The target was the integrase catalytic domain-containing protein of Trichonephila clavata, or possibly a single domain of it.

Target sequence: MSKEILFVLNRKRGSVKAQLTRIKNFVNNLDEKDKIKLESKMDTLKSLRIKLSDIRNEYYKVMVKDSDLESLELEILDLEDDCEGIQVRIKNIISKIDLKNNDVTSCGNNFNNIKLPRFNGSYHDWFNFKEQFISLIGSKNSLTDSQKLYYLKSTLTGIAKDIITVDDSYTSLFECLKKKGLRTRN

Starting minibinder sequence: SDSPEIKAMKKKTIVELRIMIYDDKRTQKSIVKSGSDSREDREAYAEAQRDIDTNRAIIAMLQQ

Structure prediction before any mutation:
Amino acid sequence: MSKEILFVLNRKRGSVKAQLTRIKNFVNNLDEKDKIKLESKMDTLKSLRIKLSDIRNEYYKVMVKDSDLESLELEILDLEDDCEGIQVRIKNIISKIDLKNNDVTSCGNNFNNIKLPRFNGSYHDWFNFKEQFISLIGSKNSLTDSQKLYYLKSTLTGIAKDIITVDDSYTSLFECLKKKGLRTRN
Amino acid sequence: SDSPEIKAMKKKTIVELRIMIYDDKRTQKSIVKSGSDSREDREAYAEAQRDIDTNRAIIAMLQQ
């Protein structure tokens, strides 16, 4: 009885791994990618993360042996981390496409039309937010620190917005976000 | 000596505790990935570890 359920769960996990590998290969082979295909892969990754959570919970219902469960937990945690990493890569590619479309008309820093990442203070999202913000804004030599500060403030939502002060510099606010460890517990 | 109702409640509780442990492990992994060594991040890591250790102990008691 429980062996039949485990067989099904193992196949579902294998299907998630296979889909993830295909998305990795899609992103690694950048020929003829477009924004619509990338957004479709983002939706697939969101669905895969939900499936992984459901698969994990079903394993908890049927498995007794802690040693077997621990190795499955580690694999599922790594797969979820891979999903998040690929999502960051795709977001960065989409943002570069959006920047290309806007740089030709950029008089006075037309970044207000670009979809910047948002950060609500969740620790799970800090790494992904940091990487994307630096790629889009932080690394741009054409932007002053005041302009970078303006964009950084515009990306903050929720409790992260409460950190903003009148005396902030770009560097001080960025370090404050990093140092204070703003996060939401699940 | 456990009734079927008690066994079902224990099983449900163990699943919930394992989910909490998984979430704490995700938090710890995110802290390590961030590269932060701030006091707040060290405290968050330690708090997650205390939750993991406590919930593992509760699971062990429920499985006796």
């Amino acid at each position: 009885m429980s062996k039949e359920i485990l067989f099904v769960l193992n196949r579902k996990r294998g299907s998630v791994k296979a889909q993830l590998t295909r998305i990795k290969n899609f992103v690694n082979n950048l020929d003829e990618k477009d924004k619509i295909k990338l957004e479709s892969k983002m939706d697939t990754l969101k669905s895969l993360r939900i499936k992984l959570s459901d698969i994990r919970n079903e394993y908890y219902k049927v498995m007794v042996k802690d040693s077997d469960l621990e190795s499955l937990e580690l694999e599922i945690l790594d797969l979820e981390d891979d999903c998040e990493g690929i999502q960051v890569r795709i977001k960065n590619i989409i943002s570069k496409i959006d920047l290309k479309n806007n740089d030709v008309t950029s008089c006075g820093n037309n970044f207000n039309n670009i979809k910047l990442p948002r950060f609500n203070g969740s620790y799970h999202d800090w790494f992904n937010f940091k990487e994307q913000f630096i790629s889009l804004i932080g690394s741009k030599n054409s932007l002053t620190d005041s302009q970078k500060l303006y964009y950084l403030k515009s990306t903050l939502t929720g409790i992260a917005k409460d950190i903003i002060t009148v005396d902030d510099s770009y560097t001080s606010l960025f370090e404050c976000l990093k140092k204070k460890g703003l996060r939401t517990r699940n | 000596s456990d009734s079927p109702e008690i066994k079902a409640m224990k099983k449900k509780t163990i699943v919930e505790l394992r989910i909490m442990i998984y979430d704490d492990k995700r938090t710890q992994k995110s802290i390590v990935k961030s590269g932060s060594d701030s006091r707040e991040d060290r405290e968050a890591y330690a708090e997650a570890q205390r939750d993991i250790d406590t919930n593992r102990a509760i699971i062990a008691m429920l499985q006796q």

All structures and outcomes described here came from computation, and none was measured experimentally.

The first step, R18Q in helix 1 of the binder, decreased predicted affinity. Arg18 had lain against target Tyr60 and Leu69 and formed a salt bridge with Asp66. The shorter, neutral glutamine retained only Tyr60, suggesting that reach, charge or both mattered here. The starting design remained the incumbent.

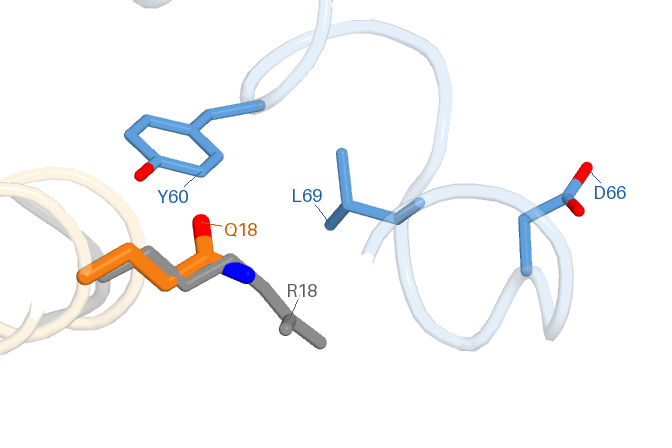
R18Q is shown with target Tyr60, Asp66 and Leu69; in the close-ups the old side chain is gray, the new one orange and target residues blue. Here and below, any dashes link polar atoms that lie close in one sampled model; the discussion ignores those that don't recur across predictions.

With Y22T, also in helix 1, the modelled interface deteriorated sharply. Tyr22 had rested against target Arg56, Ile76 and Leu77 while hydrogen-bonding to Glu80. The variant could not be placed reliably on the target, probably because a small, branched threonine could not fill the space of an aromatic ring.

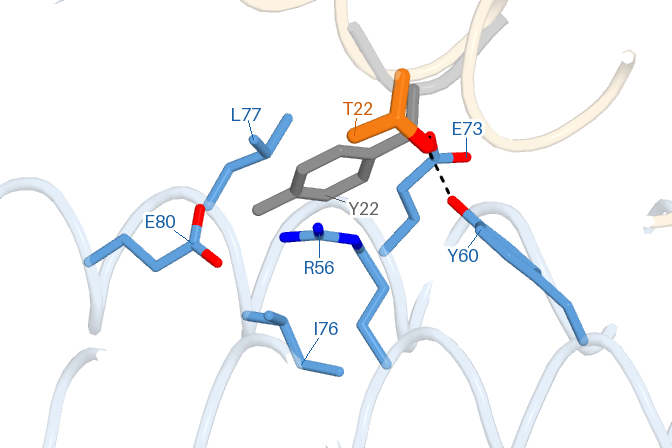
Y22T is shown with target Arg56, Tyr60, Glu73, Ile76, Leu77 and Glu80.

K25E+D41G+Q63Y was computed to be highly unfavorable and gave no dependable binding geometry. Binder Lys25, in helix 1, had formed a salt bridge with target Glu73, whereas Asp41 and Gln63, in helix 2, only grazed the target. Setting one carboxylate against another was a plausible cause, although glycine could also have weakened helix 2, and no mutation was tested separately.

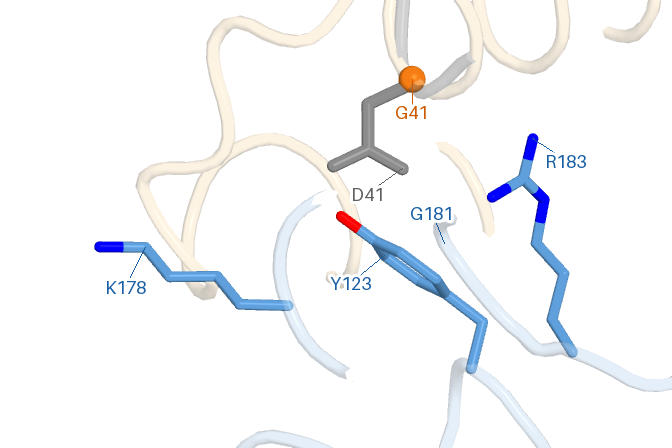
D41G is shown near target Tyr123, Lys178, Gly181 and Arg183, with the variant superimposed on the earlier pose.

R18Q+D23E+E47A was far inferior by the score. Binder Gln18 again lacked the Asp66 and Leu69 contacts, and Ala47, in helix 2, gave up the salt bridge to target Arg185. In helix 1, the longer Glu23 paired with target Arg56 and reached His124, and in the shifted pose binder Asp41 paired with Lys178. These new charge pairs evidently did not offset the losses.

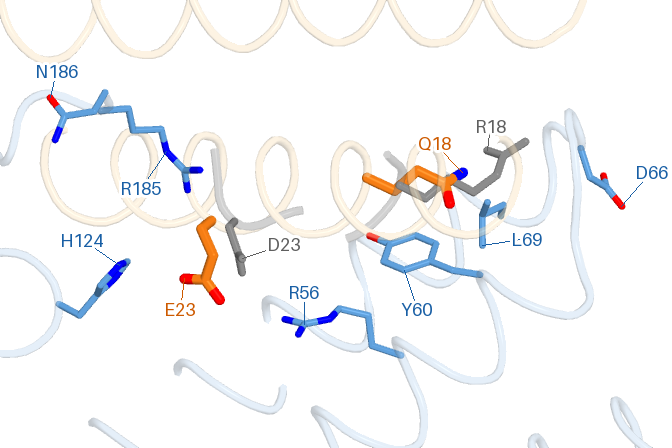
R18Q and D23E are shown with target Arg56, Tyr60, Asp66, Leu69, His124, Arg185 and Asn186.

I31Y+E40D left predicted affinity essentially unchanged and was not retained. Ile31, in helix 1, had touched target Tyr123, and Glu40, in helix 2, had made a backbone hydrogen bond to Arg183. Neither replacement held a persistent contact, so those interactions probably contributed little.

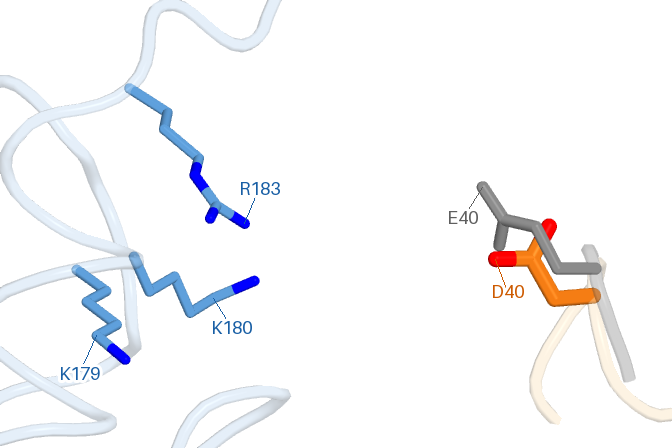
E40D is shown with target Lys179, Lys180 and Arg183.

R18A+R26D was predicted to destabilize the complex severely, and no reliable pose emerged. Alanine removed the long side chain that had reached target Tyr60, Asp66 and Leu69. Arg26, in helix 1, had lain along target Leu77 and formed salt bridges with Glu80 and Glu84, despite the like charge of nearby Arg49. Aspartate would probably be repelled by those glutamates, but its share of the loss was not isolated.

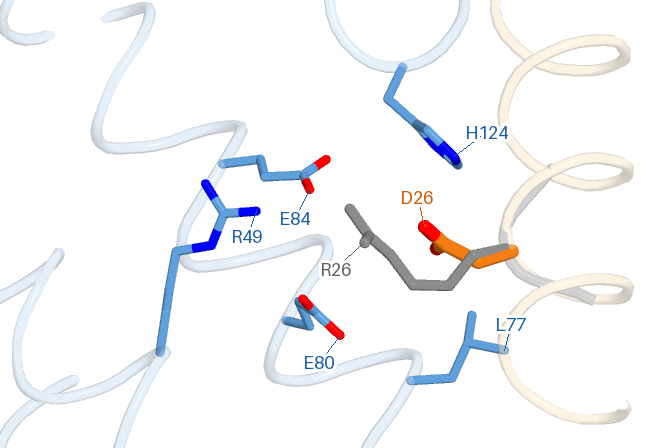
R26D is shown near target Arg49, Leu77, Glu80, Glu84 and His124, with the variant superimposed on the earlier pose.

The modelled interface improved with R18M+A44Y+R56K, which became the incumbent. Binder Met18 gave up the Asp66 salt bridge but laid its flexible, nonpolar chain against target Tyr60, Val64 and Leu69. In helix 2, Ala44 had touched Arg183, whereas the larger Tyr44 met Tyr123, Gly181 and Leu182. Binder residue 56, in the same helix, had no lasting contact before or after. The pose shifted, adding contacts from binder Tyr22 to Glu73 and from Gln63 to Lys65. Broader packing may have accounted for the gain, though no single mutation could be credited.

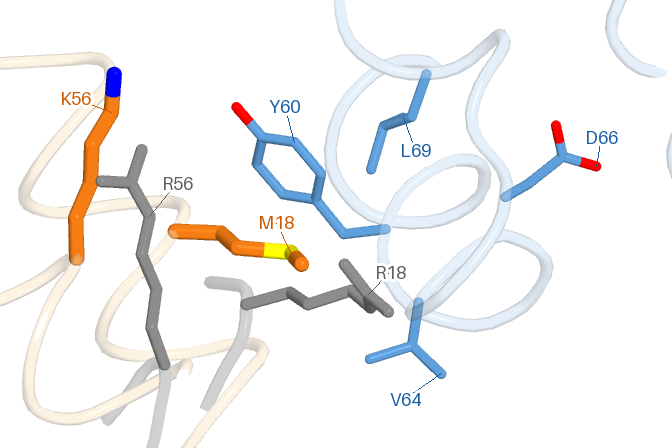
R18M and R56K are shown with target Tyr60, Val64, Asp66 and Leu69.

Y44E, made on this new incumbent, decreased predicted affinity. The ring's contacts with target Tyr123, Gly181 and Leu182 disappeared, glutamate found no steady partner, and the binder moved. In this background, an aromatic surface apparently suited the patch better than a carboxylate, and Tyr44 was kept.

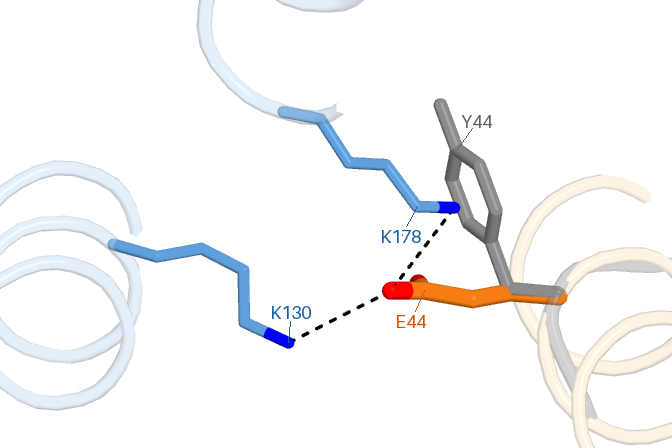
Y44E is shown near target Lys130 and Lys178, with the old binder superimposed on the new pose.

I19V+A48V was neutral by the score and was set aside. In helix 1, Ile19 had contacted target Asn57 and Tyr60; valine kept Tyr60 and exchanged Asn57 for Arg56. Val48, in helix 2, merely brushed Tyr123, and binder Lys29 gained a salt bridge with Asp81. A slightly smaller β-branched residue thus seemed acceptable at position 19.

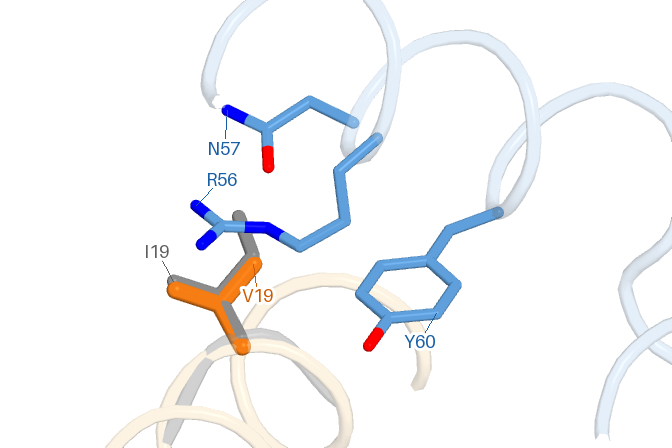
I19V is shown with target Arg56, Asn57 and Tyr60.

I19F was computed to be strongly unfavorable. The ring touched target Arg56 as well as Asn57 and Tyr60, and binder Lys29 again paired with Asp81. However, binder Val15 lost contact with Lys61, and Tyr22 with Glu73 and Ile76. The bulky phenylalanine probably wedged the neighboring turns of helix 1 away from the target.

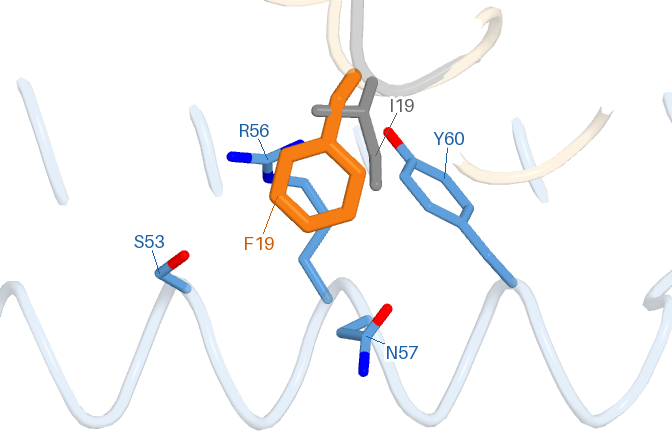
I19F is shown with target Ser53, Arg56, Asn57 and Tyr60.

Predicted affinity fell steeply with I19M+K29I+A48V. Binder Met19 preserved the contacts with target Asn57 and Tyr60, and Val48 only skimmed Leu182. Lys29, in helix 1, had formed a salt bridge with Asp78 and lain against Asp81, whereas isoleucine reached only Leu77. Since A48V had appeared in a neutral step, the likelier causes were a purely nonpolar residue beside these aspartates or a poorer fit of methionine.

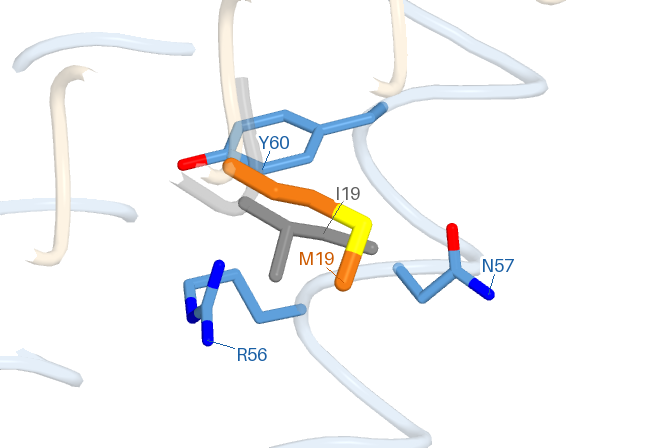
I19M is shown with target Arg56, Asn57 and Tyr60.

K29Y was predicted to stabilize the complex and was carried forward. Tyrosine spread across target Leu74, Leu77, Asp78 and Asp81, and a hydrogen bond to Asp78 replaced the salt bridge. It appeared to serve both the leucines and the acidic side of this patch, as isoleucine had not. In the adjusted pose, binder Tyr22 packed against Glu80, Met18 left Val64, and Arg26 lay near the like charge of target Arg56 instead of Arg49.

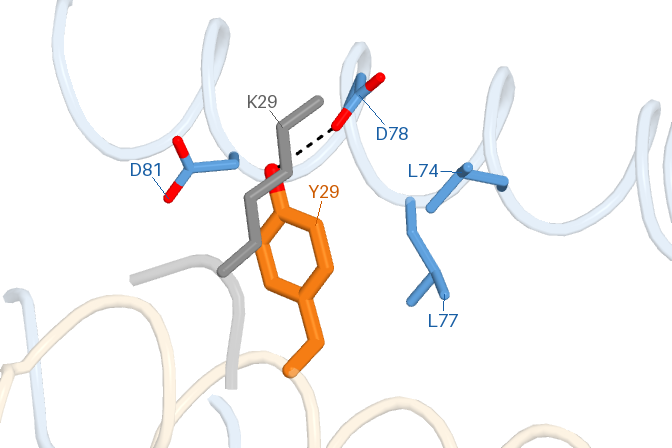
K29Y is shown with target Leu74, Leu77, Asp78 and Asp81.

S30G+A48H made no appreciable difference to predicted affinity, so the incumbent stood. In helix 1, Gly30 was as marginal a neighbor of target Tyr123 as serine had been, and His48, in helix 2, found no regular partner. As the pose shifted, binder Arg26 gained contact with Arg185 and Lys33 lost contact with Asp81. Neither mutated position seemed to bear much of the interface.

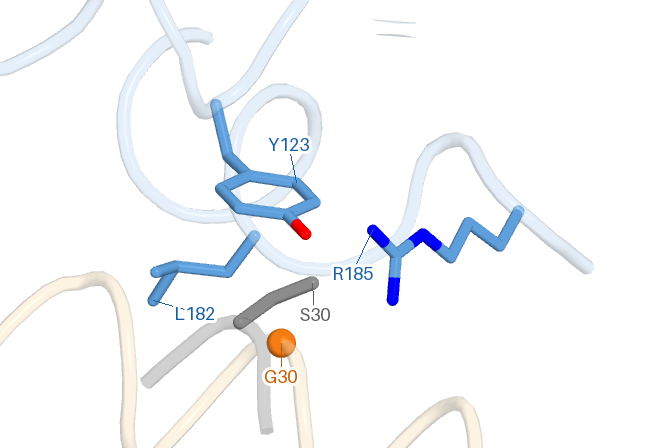
S30G is shown with target Tyr123, Leu182 and Arg185.

M18R+Y22F was superior by the score and became the incumbent. Restoring binder Arg18 recovered the salt bridge with target Asp66 while preserving the contacts with Tyr60 and Leu69. Phe22 lost the hydrogen bond to Glu80 but, in a shifted pose, still covered target Arg56, Glu73, Ile76, Leu77 and Glu80. Together with Y22T, this suggested that the ring mattered more than its hydroxyl, although the gain could not be divided between the mutations.

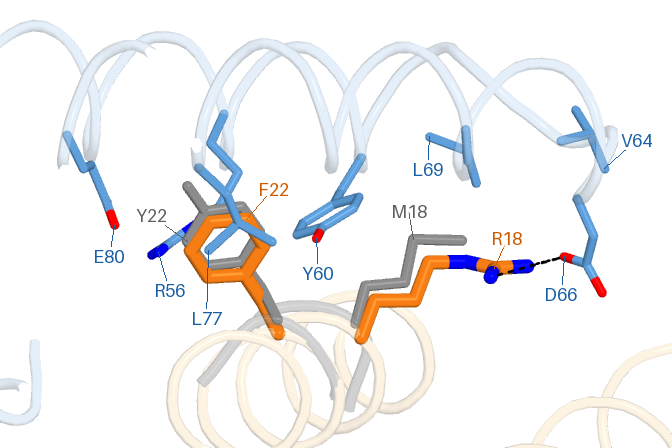
Y22F and M18R are shown with target Arg56, Tyr60, Val64, Asp66, Leu69, Leu77 and Glu80.

With S30Y, the modelled interface was about as good as before, and serine was kept. Binder Ser30 had by then settled against target Tyr123, Leu182 and Arg183. Tyrosine instead touched Phe127 and hydrogen-bonded to Asp81, while binder Lys33 lost Tyr123 and Asp41 paired with Lys178. The exchanged contacts were apparently of similar value.

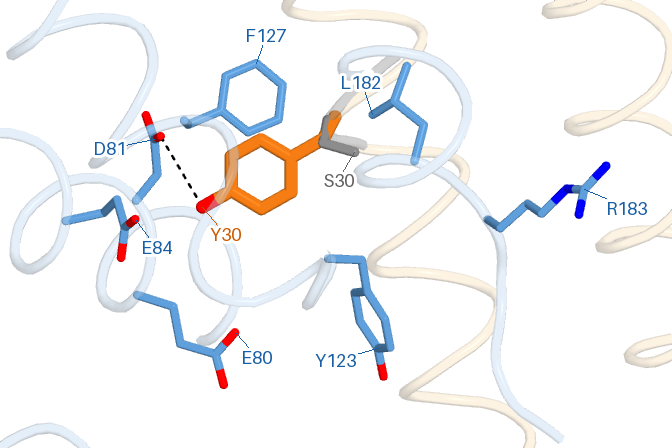
S30Y is shown with target Glu80, Asp81, Glu84, Tyr123, Phe127, Leu182 and Arg183.

The best design overall carried Y22F+K29Y+A44Y+R56K relative to the start. It was far superior to the starting design by the score, and its interface was modelled with confidence.

Final sequence: SDSPEIKAMKKKTIVELRIMIFDDKRTQYSIVKSGSDSREDREYYAEAQRDIDTNKAIIAMLQQ

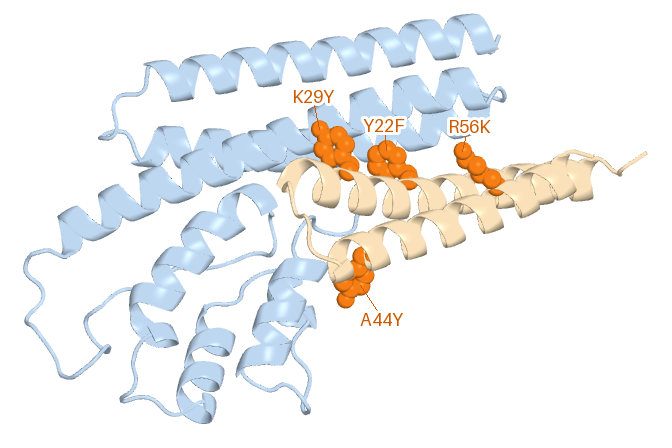
The whole final complex is shown with the target pale blue, the binder pale orange and the side chains that differ from the start as orange spheres.

The predictions favored an interface carried mainly by binder helix 1. At one end, Lys11 hydrogen-bonded to the backbone of target Lys61, and Val15 lay against Tyr60 and Lys61. Position 18 suited a long side chain reaching Tyr60 and Leu69, with arginine also pairing with Asp66, and position 19 a compact, branched isoleucine or valine. Position 22 called for an aromatic ring over Ile76 and Leu77, and position 29 for a tyrosine that covered Leu74 and Leu77 while hydrogen-bonding to Asp78. Between them, binder Lys25 and Arg26 complemented target Glu73 and Glu80.

Helix 2 appeared secondary. Tyrosine was preferred to glutamate at position 44, although it was not among the final model's contacts, and binder Lys56 ultimately paired with target Glu70, an interaction never tested alone. Positions 30, 31, 40 and 48 tolerated the changes seen in neutral steps. The predictions argued against glutamine at 18, a bulky ring at 19 and a small residue at 22. Less certainly, because these came only in combinations, they disfavored acidic residues at 25 and 26 and isoleucine at 29.